# Side-chain recognition between a nanobody and a helix-turn-helix protein

The target is a bacterial HTH cro/C1-type domain-containing protein, possibly a single domain of it: MNDEVLENTMKMNRARLRLTQEQLAQQVGVTRKTINTIENRRFIPSTILAIKLAKVFGITVEELFILRDD

The starting binder is a nanobody (VHH): QVQLQESGGGLVQPGGSLRLSCSASGSISRFNVLGWYRQALGKQRELVANINYDGFTTYIDSVKGRFTISRDNAKNMVYLQMNSLKPEDTAVYFCNAARVHFRRGPTYEDYWGQGTQVTVSS

Computed backbone of the complex, before any changes:
């Protein structure tokens, strides 16, 4: 249970689209701080927010958020 | 390999319209995102508009309501309709196509056109 790690590809996908954190936040209706905390793995987004982010990036939710077992 | 070629740029008065076209040498349906970016003199290249494989669109705030991105997969074309143009829209506009690769970690390929100049005189 506690061995799970949720990694993400947020920063890479945001950078390739040349979006600032503020611009991405505006697209999905959250604050810049929320984007920053997701990128830094300090906040796990709701399902709705994860889907919205995936749509902006043009990838699947599973390509955006990766559950790892070590 | 895909080659992208922009057309439709030019000189236009404030308030005018232009339609940019981007022709791809191959299928565009395989790309995660297709988009238009712009680079004004002395500035970094910035996103203008993207359209993903599902047709979902993203616009920067400064162009929302004035610009429309669209795609025609059958013709391998991407378009940017630009209305109500302002001097601030003056830039070289670039077409972009990106495919994200997942198997070896998150990497991507992108392809860029040569750019087309849009000049809005004031």
């Amino acid at each position: 249970m506690n061995d799970e790690v949720l990694e993400n590809t947020m920063k890479m996908n945001r950078a390739r689209l040349r979006l600032t954190q503020e611009q991405l936040a505006q697209q999905v209706g959250v604050t810049r701080k929320t984007i920053n905390t997701i990128e830094n793995r300090r906040f796990i987004p709701s399902t709705i927010l994860a889907i919205k982010l995936a749509k902006v990036f043009g990838i699947t939710v599973e390509e955006l958020f990766i559950l790892r077992d070590d | 390999q895909v080659q992208l070629q922009e057309s439709g740029g030019g000189l236009v008065q404030p308030g005018g319209s232009l339609r940019l076209s981007c022709s791809a040498s191959g299928s565009i349906s395989r790309f995660n995102v297709l988009g238009w970016y712009r680079q004004a003199l002395g500035k970094q290249r910035e996103l203008v508009a993207n359209i993903n494989y599902d047709g979902f669109t993203t616009y920067i705030d400064s162009v929302k309501g004035r610009f429309t991105i669209s795609r025609d997969n059958a013709k391998n074309m991407v378009y940017l309709q630009m209305n109500s143009l302002k001097p601030e829209d003056t830039a070289v506009y670039f077409c972009n196509a990106a495919r994200v690769h997942f198997r070896r970690g998150p990497t991507y390929e992108d392809y860029w056109g040569q750019g087309t100049q849009v000049t809005v005189s004031s």

The site combines helical target residues, including M12, R16, L17, Q27, K55, V56 and E63, with loop residues such as T9, R18, L19, G58 and I59. All three of the nanobody's CDR loops reach it, while framework Y37 and L47 cover the target's L17 to L19 stretch. Numbering runs sequentially along each chain and follows no antibody scheme.

Every structure and every gain or loss of binding described here comes from computation, without experimental confirmation. Each candidate is built from, and compared with, the best design so far, called the incumbent. Mutations are always in the binder.

## Contact points on the three CDR loops

N32M, in CDR1, is predicted to diminish binding sharply. The incumbent's asparagine forms a hydrogen bond with the backbone of target G58, and the candidate has no reliable bound model. Methionine lacks the amide, so the lost bond is a plausible cause.

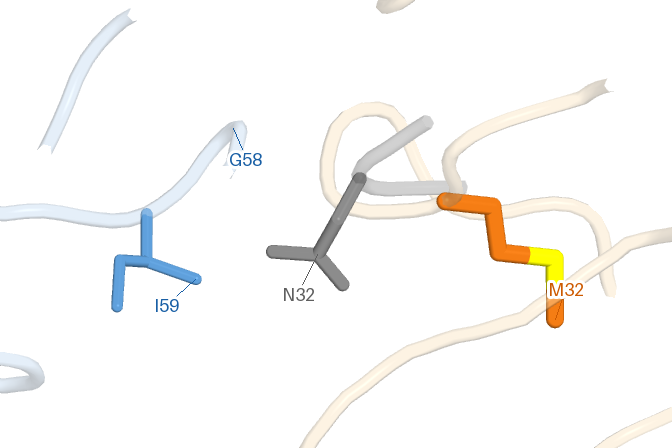
N32M near target G58 and I59, with the old side chain in gray, the new one in orange and target residues in blue. Throughout, dashed lines are the polar contacts of just the one model drawn; a bond that most other predictions lack is treated as absent in the text.

With T58R in CDR2, predicted affinity decreases greatly. The threonine rests against target Q27, whereas the arginine candidate cannot be placed with confidence. A long, charged side chain may be hard to accommodate where a compact one sat.

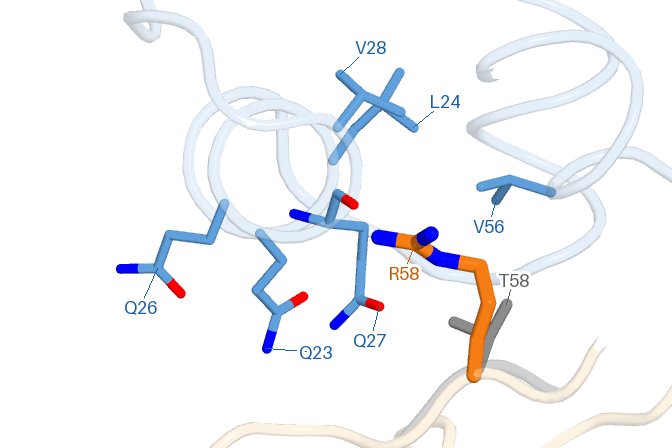
T58R overlaid on the incumbent's pose, with target Q23, Q27 and V56 among the residues drawn.

Y108L, in CDR3, is computed to be strongly unfavorable. The tyrosine lies against target M12 and R16, and with leucine the binding mode becomes uncertain. Leucine is hydrophobic, but it lacks the broad, flat face that suits methionine and arginine partners.

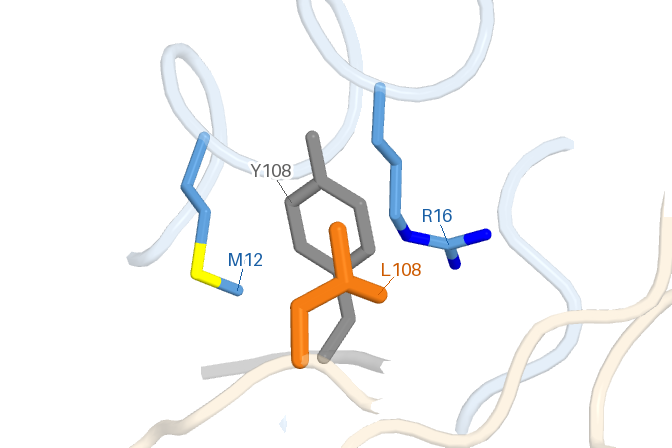
Y108L beside target M12 and R16.

A candidate combining V33I in CDR1 with Y53H in CDR2 is expected to be a weaker binder. Isoleucine keeps the valine's contact with target L17, while histidine only grazes target G58, which the tyrosine covered. The thinner contact may matter, but the pairing prevents assigning the loss to either mutation.

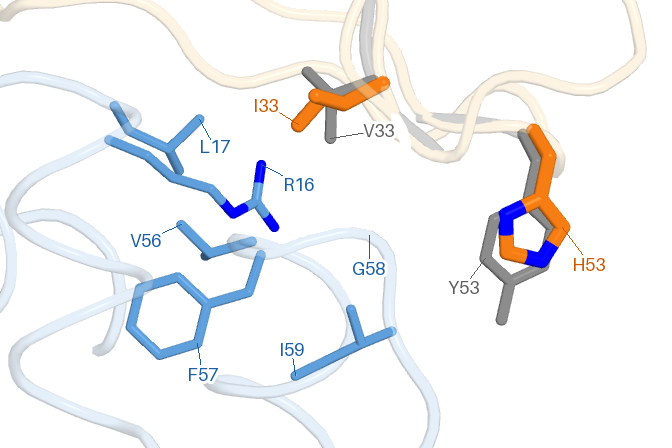
V33I and Y53H, with target L17 and G58 among the surrounding residues.

For V33W, the expectation is a much weaker binder. The valine fits against target L17, and no dependable complex emerges with tryptophan. Both are hydrophobic, which suggests that the indole is simply too large for the space.

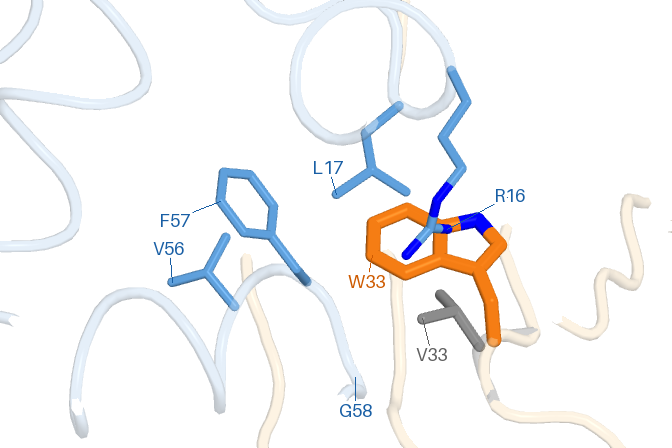
V33W overlaid on the incumbent's pose, near target R16, L17 and V56.

## The aromatic side chains and their neighbors

Y108F leaves predicted affinity essentially unchanged, and the incumbent stays. Phenylalanine meets target M12 and R16 just as tyrosine does. Read alongside Y108L, this implies that the ring matters and its hydroxyl is dispensable.

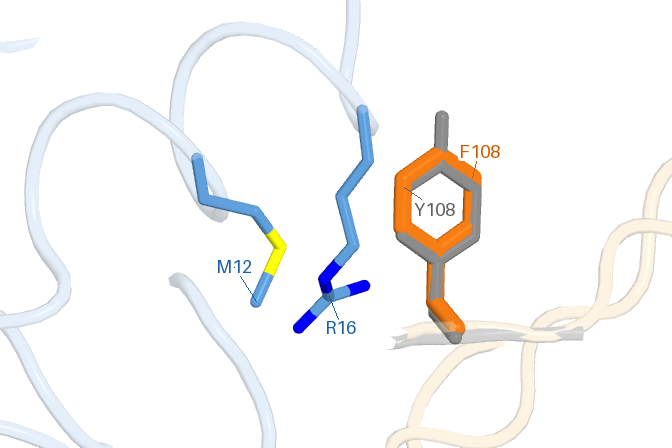
Y108F next to target M12 and R16.

F56W, in CDR2, is computed to be neutral and is not retained. Either ring sits against target K55 and V56, where an aromatic face can cover both the lysine's aliphatic stem and the valine. The larger ring fits but finds no new partner.

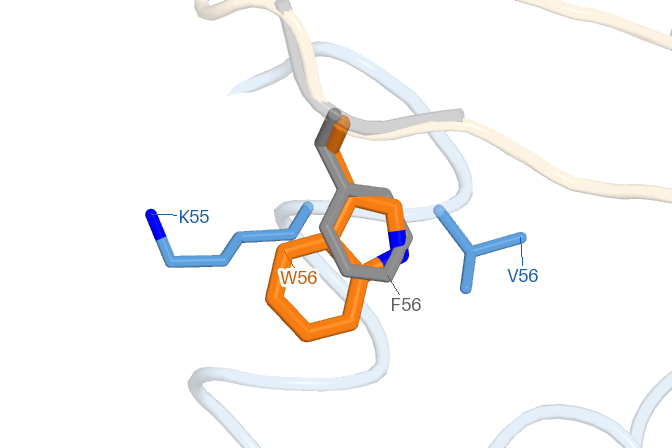
F56W alongside target K55 and V56.

Predicted affinity decreases with N32S. The asparagine's hydrogen bond to the backbone of target G58 gives way to a marginal contact. Serine can form hydrogen bonds but is probably too short to make this one, so polarity alone seems insufficient.

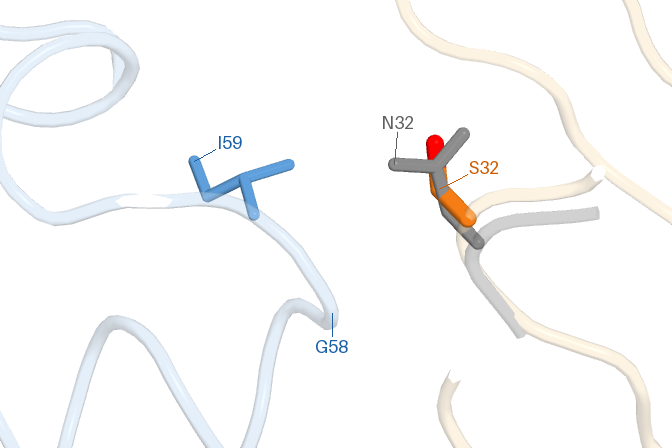
N32S near target G58 and I59.

Y53R is computed to be highly unfavorable. The tyrosine leans on target G58, but arginine finds no consistent partner. The nanobody also shifts on the target, and binder N52 loses its own packing against that glycine, so the disturbance extends beyond the mutated residue.

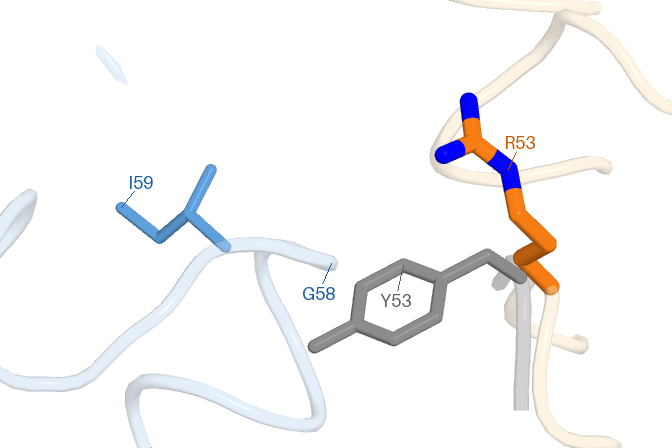
Y53R in the vicinity of target G58 and I59.

F56D is predicted to diminish binding severely. The phenylalanine's contacts with target K55 and V56 give way to an unsettled binding mode. Aspartate might seem a natural partner for lysine, yet the result suggests that nonpolar coverage is worth more here than an opposite charge.

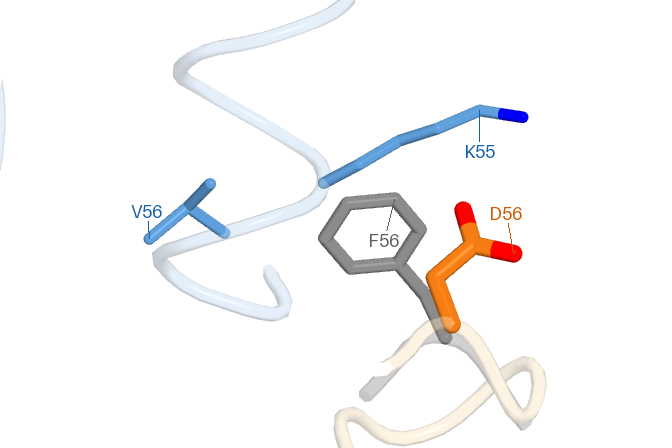
F56D beside target K55 and V56.

T107E, in CDR3, makes no appreciable difference to predicted binding and is left behind. Threonine and glutamate alike only brush target M12. The side chain appears too peripheral for its charge to count.

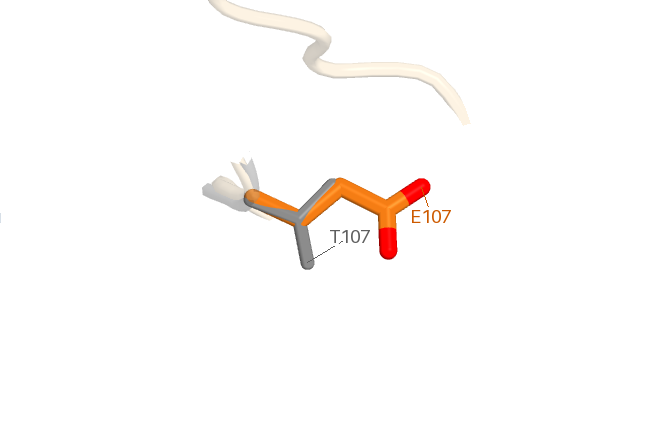
T107E, with no target residue close enough to be drawn.

The Y53M candidate is expected to bind about as well as the incumbent, which remains in place. Methionine makes no lasting target contact where tyrosine met G58, and binder N52 again loses its packing against that glycine. Those losses therefore cannot by themselves explain Y53R, where the added charge or the shifted pose may be responsible.

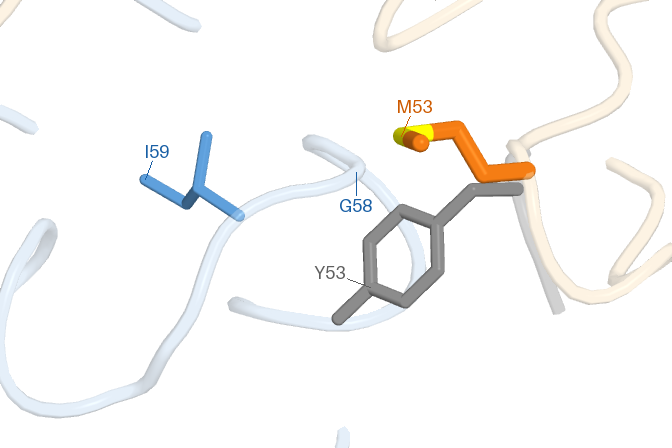
Y53M near target G58 and I59.

## CDR2 and the surface around target V56

With N52R, predicted affinity decreases steeply. The asparagine hydrogen-bonds to the backbone of target K55 and nestles against target G58, while the arginine candidate yields no trustworthy arrangement. Such a close approach to the main chain probably leaves little room for a long side chain.

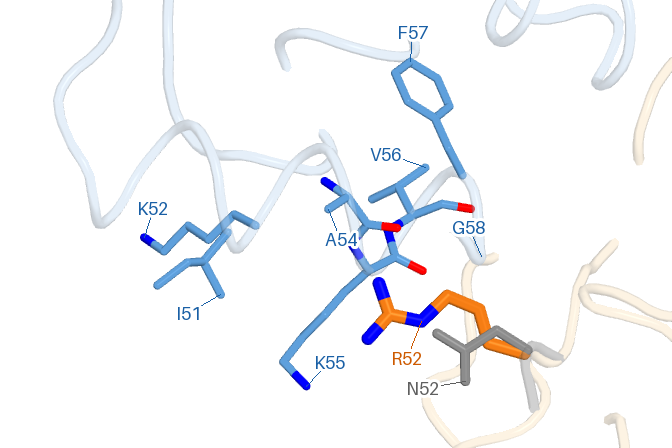
N52R overlaid on the incumbent's pose, with target K55, V56 and G58 among the residues drawn.

N50Y is expected to make a far weaker binder. The asparagine has only a faint contact with target L17, yet tyrosine leaves the complex poorly defined. Crowding is a reasonable inference, since a residue that contributes little contact need not have free space around it.

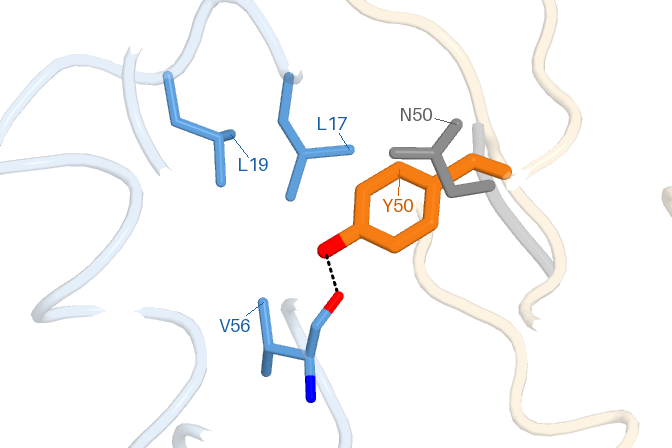
N50Y near target L17, L19 and V56.

The mutation F56V is computed to be very unfavorable. Without the ring that spans target K55 and V56, no convincing bound structure is obtained. Together with the aspartate and tryptophan results, this suggests a need for a large aromatic surface, beyond mere hydrophobicity.

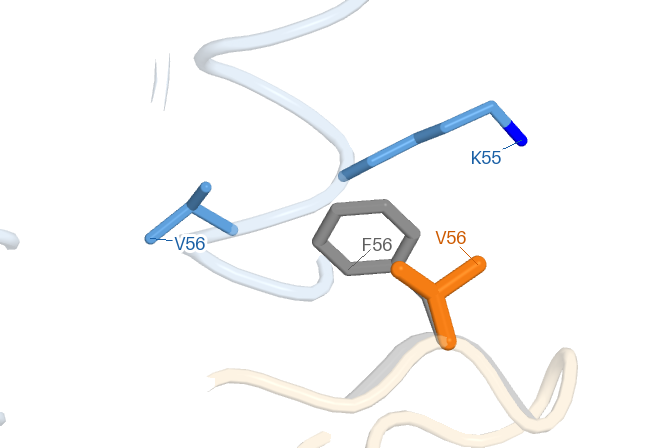
F56V overlaid on the incumbent's pose, beside target K55 and V56.

## CDR3 and its companion loops

Together, T58I in CDR2 and P106M in CDR3 are predicted to boost binding, and this candidate becomes the incumbent. Isoleucine preserves the threonine's contact with target Q27 and adds one with target V56, keeping a branched shape while trading a hydroxyl for hydrocarbon. The proline touched only target T9, whereas the flexible methionine also extends along M12 and N13. Both mutations widen the packing, and neither can be credited alone.

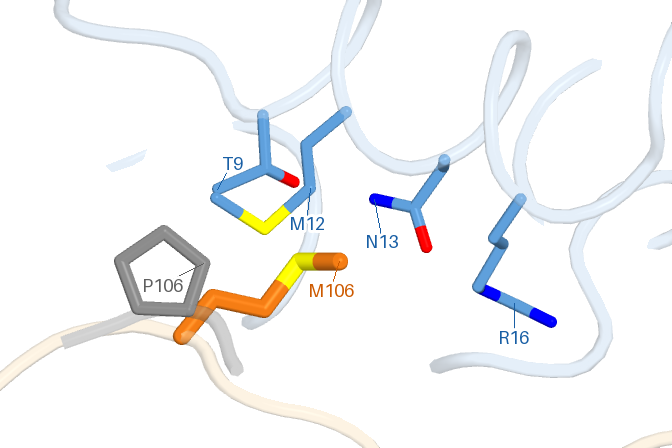
P106M with target T9, M12, N13 and R16.

N32H, made on this new incumbent, is predicted to diminish binding greatly. Histidine merely skims target G58 and I59, and the backbone hydrogen bond disappears. Elsewhere, binder M106 loses target N13, binder W112 gains contact with target R18, and binder R45 comes near that same arginine, pairing like charges. Methionine, serine and histidine all fare worse at position 32, which points to the particular reach and geometry of asparagine.

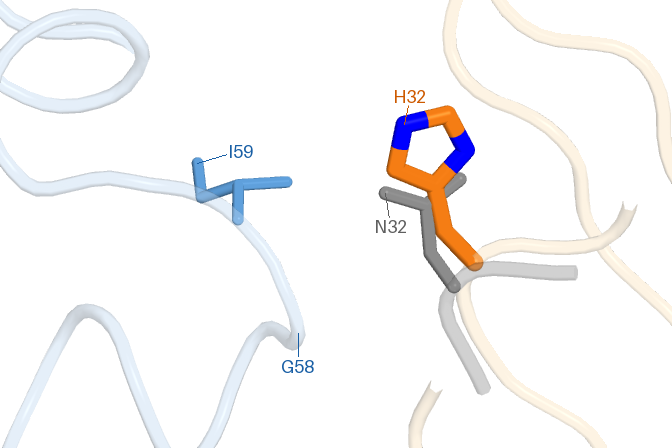
N32H near target G58 and I59.

F56Q combined with M106T gives a large decrease in predicted affinity. The incumbent's phenylalanine covers target K55 and V56, and its methionine covers target T9, M12 and N13; the candidate's placement is unresolved. Losing the ring is consistent with the earlier results at binder position 56, but the separate cost of threonine is unknown.

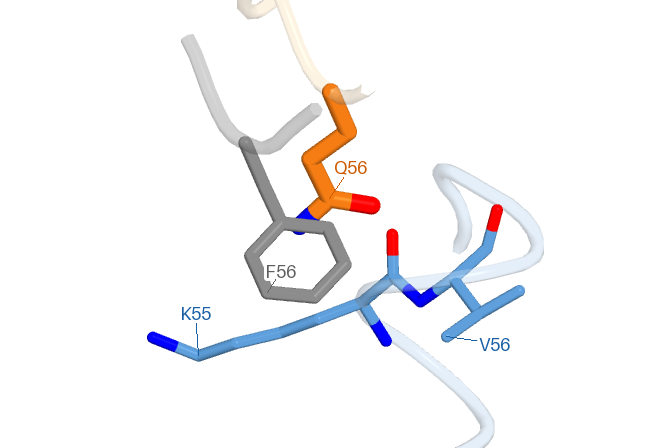
F56Q beside target K55 and V56.

A98N, in CDR3, is expected to give a stronger binder and is carried forward. The alanine hardly reaches target R16, whereas asparagine both lies against it and forms a hydrogen bond with it. An amide oxygen is a good acceptor for arginine, which plausibly explains the gain. Binder I58 also picks up target L19, and binder W112 meets target R18, although that contact appears with N32H too and is no guarantee of improvement.

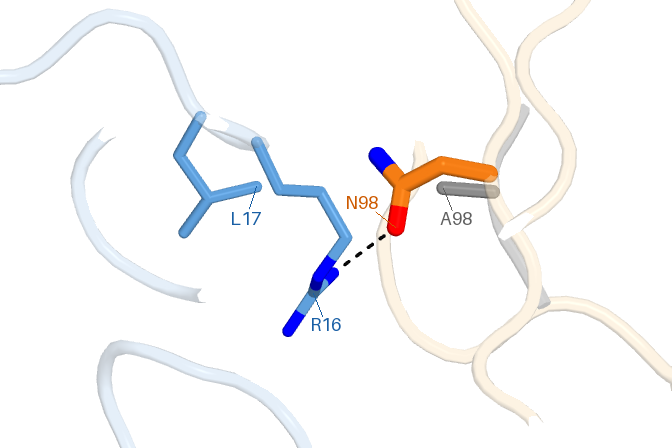
A98N next to target R16 and L17.

## The assembled interface

The best design carries T58I, A98N and P106M. It is expected to be a much stronger binder than the starting nanobody, and its interface is modelled with confidence.

Its sequence is: QVQLQESGGGLVQPGGSLRLSCSASGSISRFNVLGWYRQALGKQRELVANINYDGFTIYIDSVKGRFTISRDNAKNMVYLQMNSLKPEDTAVYFCNANRVHFRRGMTYEDYWGQGTQVTVSS

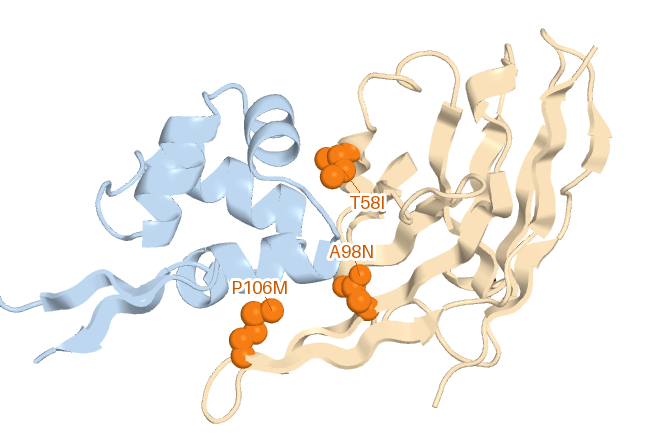
The whole final complex, with the target in pale blue, the binder in pale orange and the side chains that differ from the start as orange spheres.

## What the target asks of a binder

The predictions favor short amides where the target exposes its backbone, with binder N32 bonding to G58 and binder N52 to K55. They also favor asparagine at binder position 98, facing target R16.

Aromatic rings are preferred at two places. Phenylalanine or tryptophan serves at binder position 56, over target K55 and V56, and tyrosine or phenylalanine at position 108, over target M12 and R16. Nonpolar packing is favored, as a pair, from binder I58 against target L19, Q27 and V56 and from binder M106 against target T9, M12 and N13. A compact side chain such as valine suits binder position 33, beside target L17.

Binder Y37, L47, Y59, V100, F102 and W112 complete the modelled interface, but they are never varied, so their preferences remain open. Position 107 accepts glutamate and position 53 accepts methionine, neither with a predicted benefit.

The predictions argue against large rings at binder positions 33 and 50, arginine at 52, 53 and 58, smaller nonaromatic residues at 56 and 108, and each replacement tried for N32. Overall, they favor keeping the backbone hydrogen bonds and the rings at 56 and 108 while modestly extending side chains toward nearby target surface.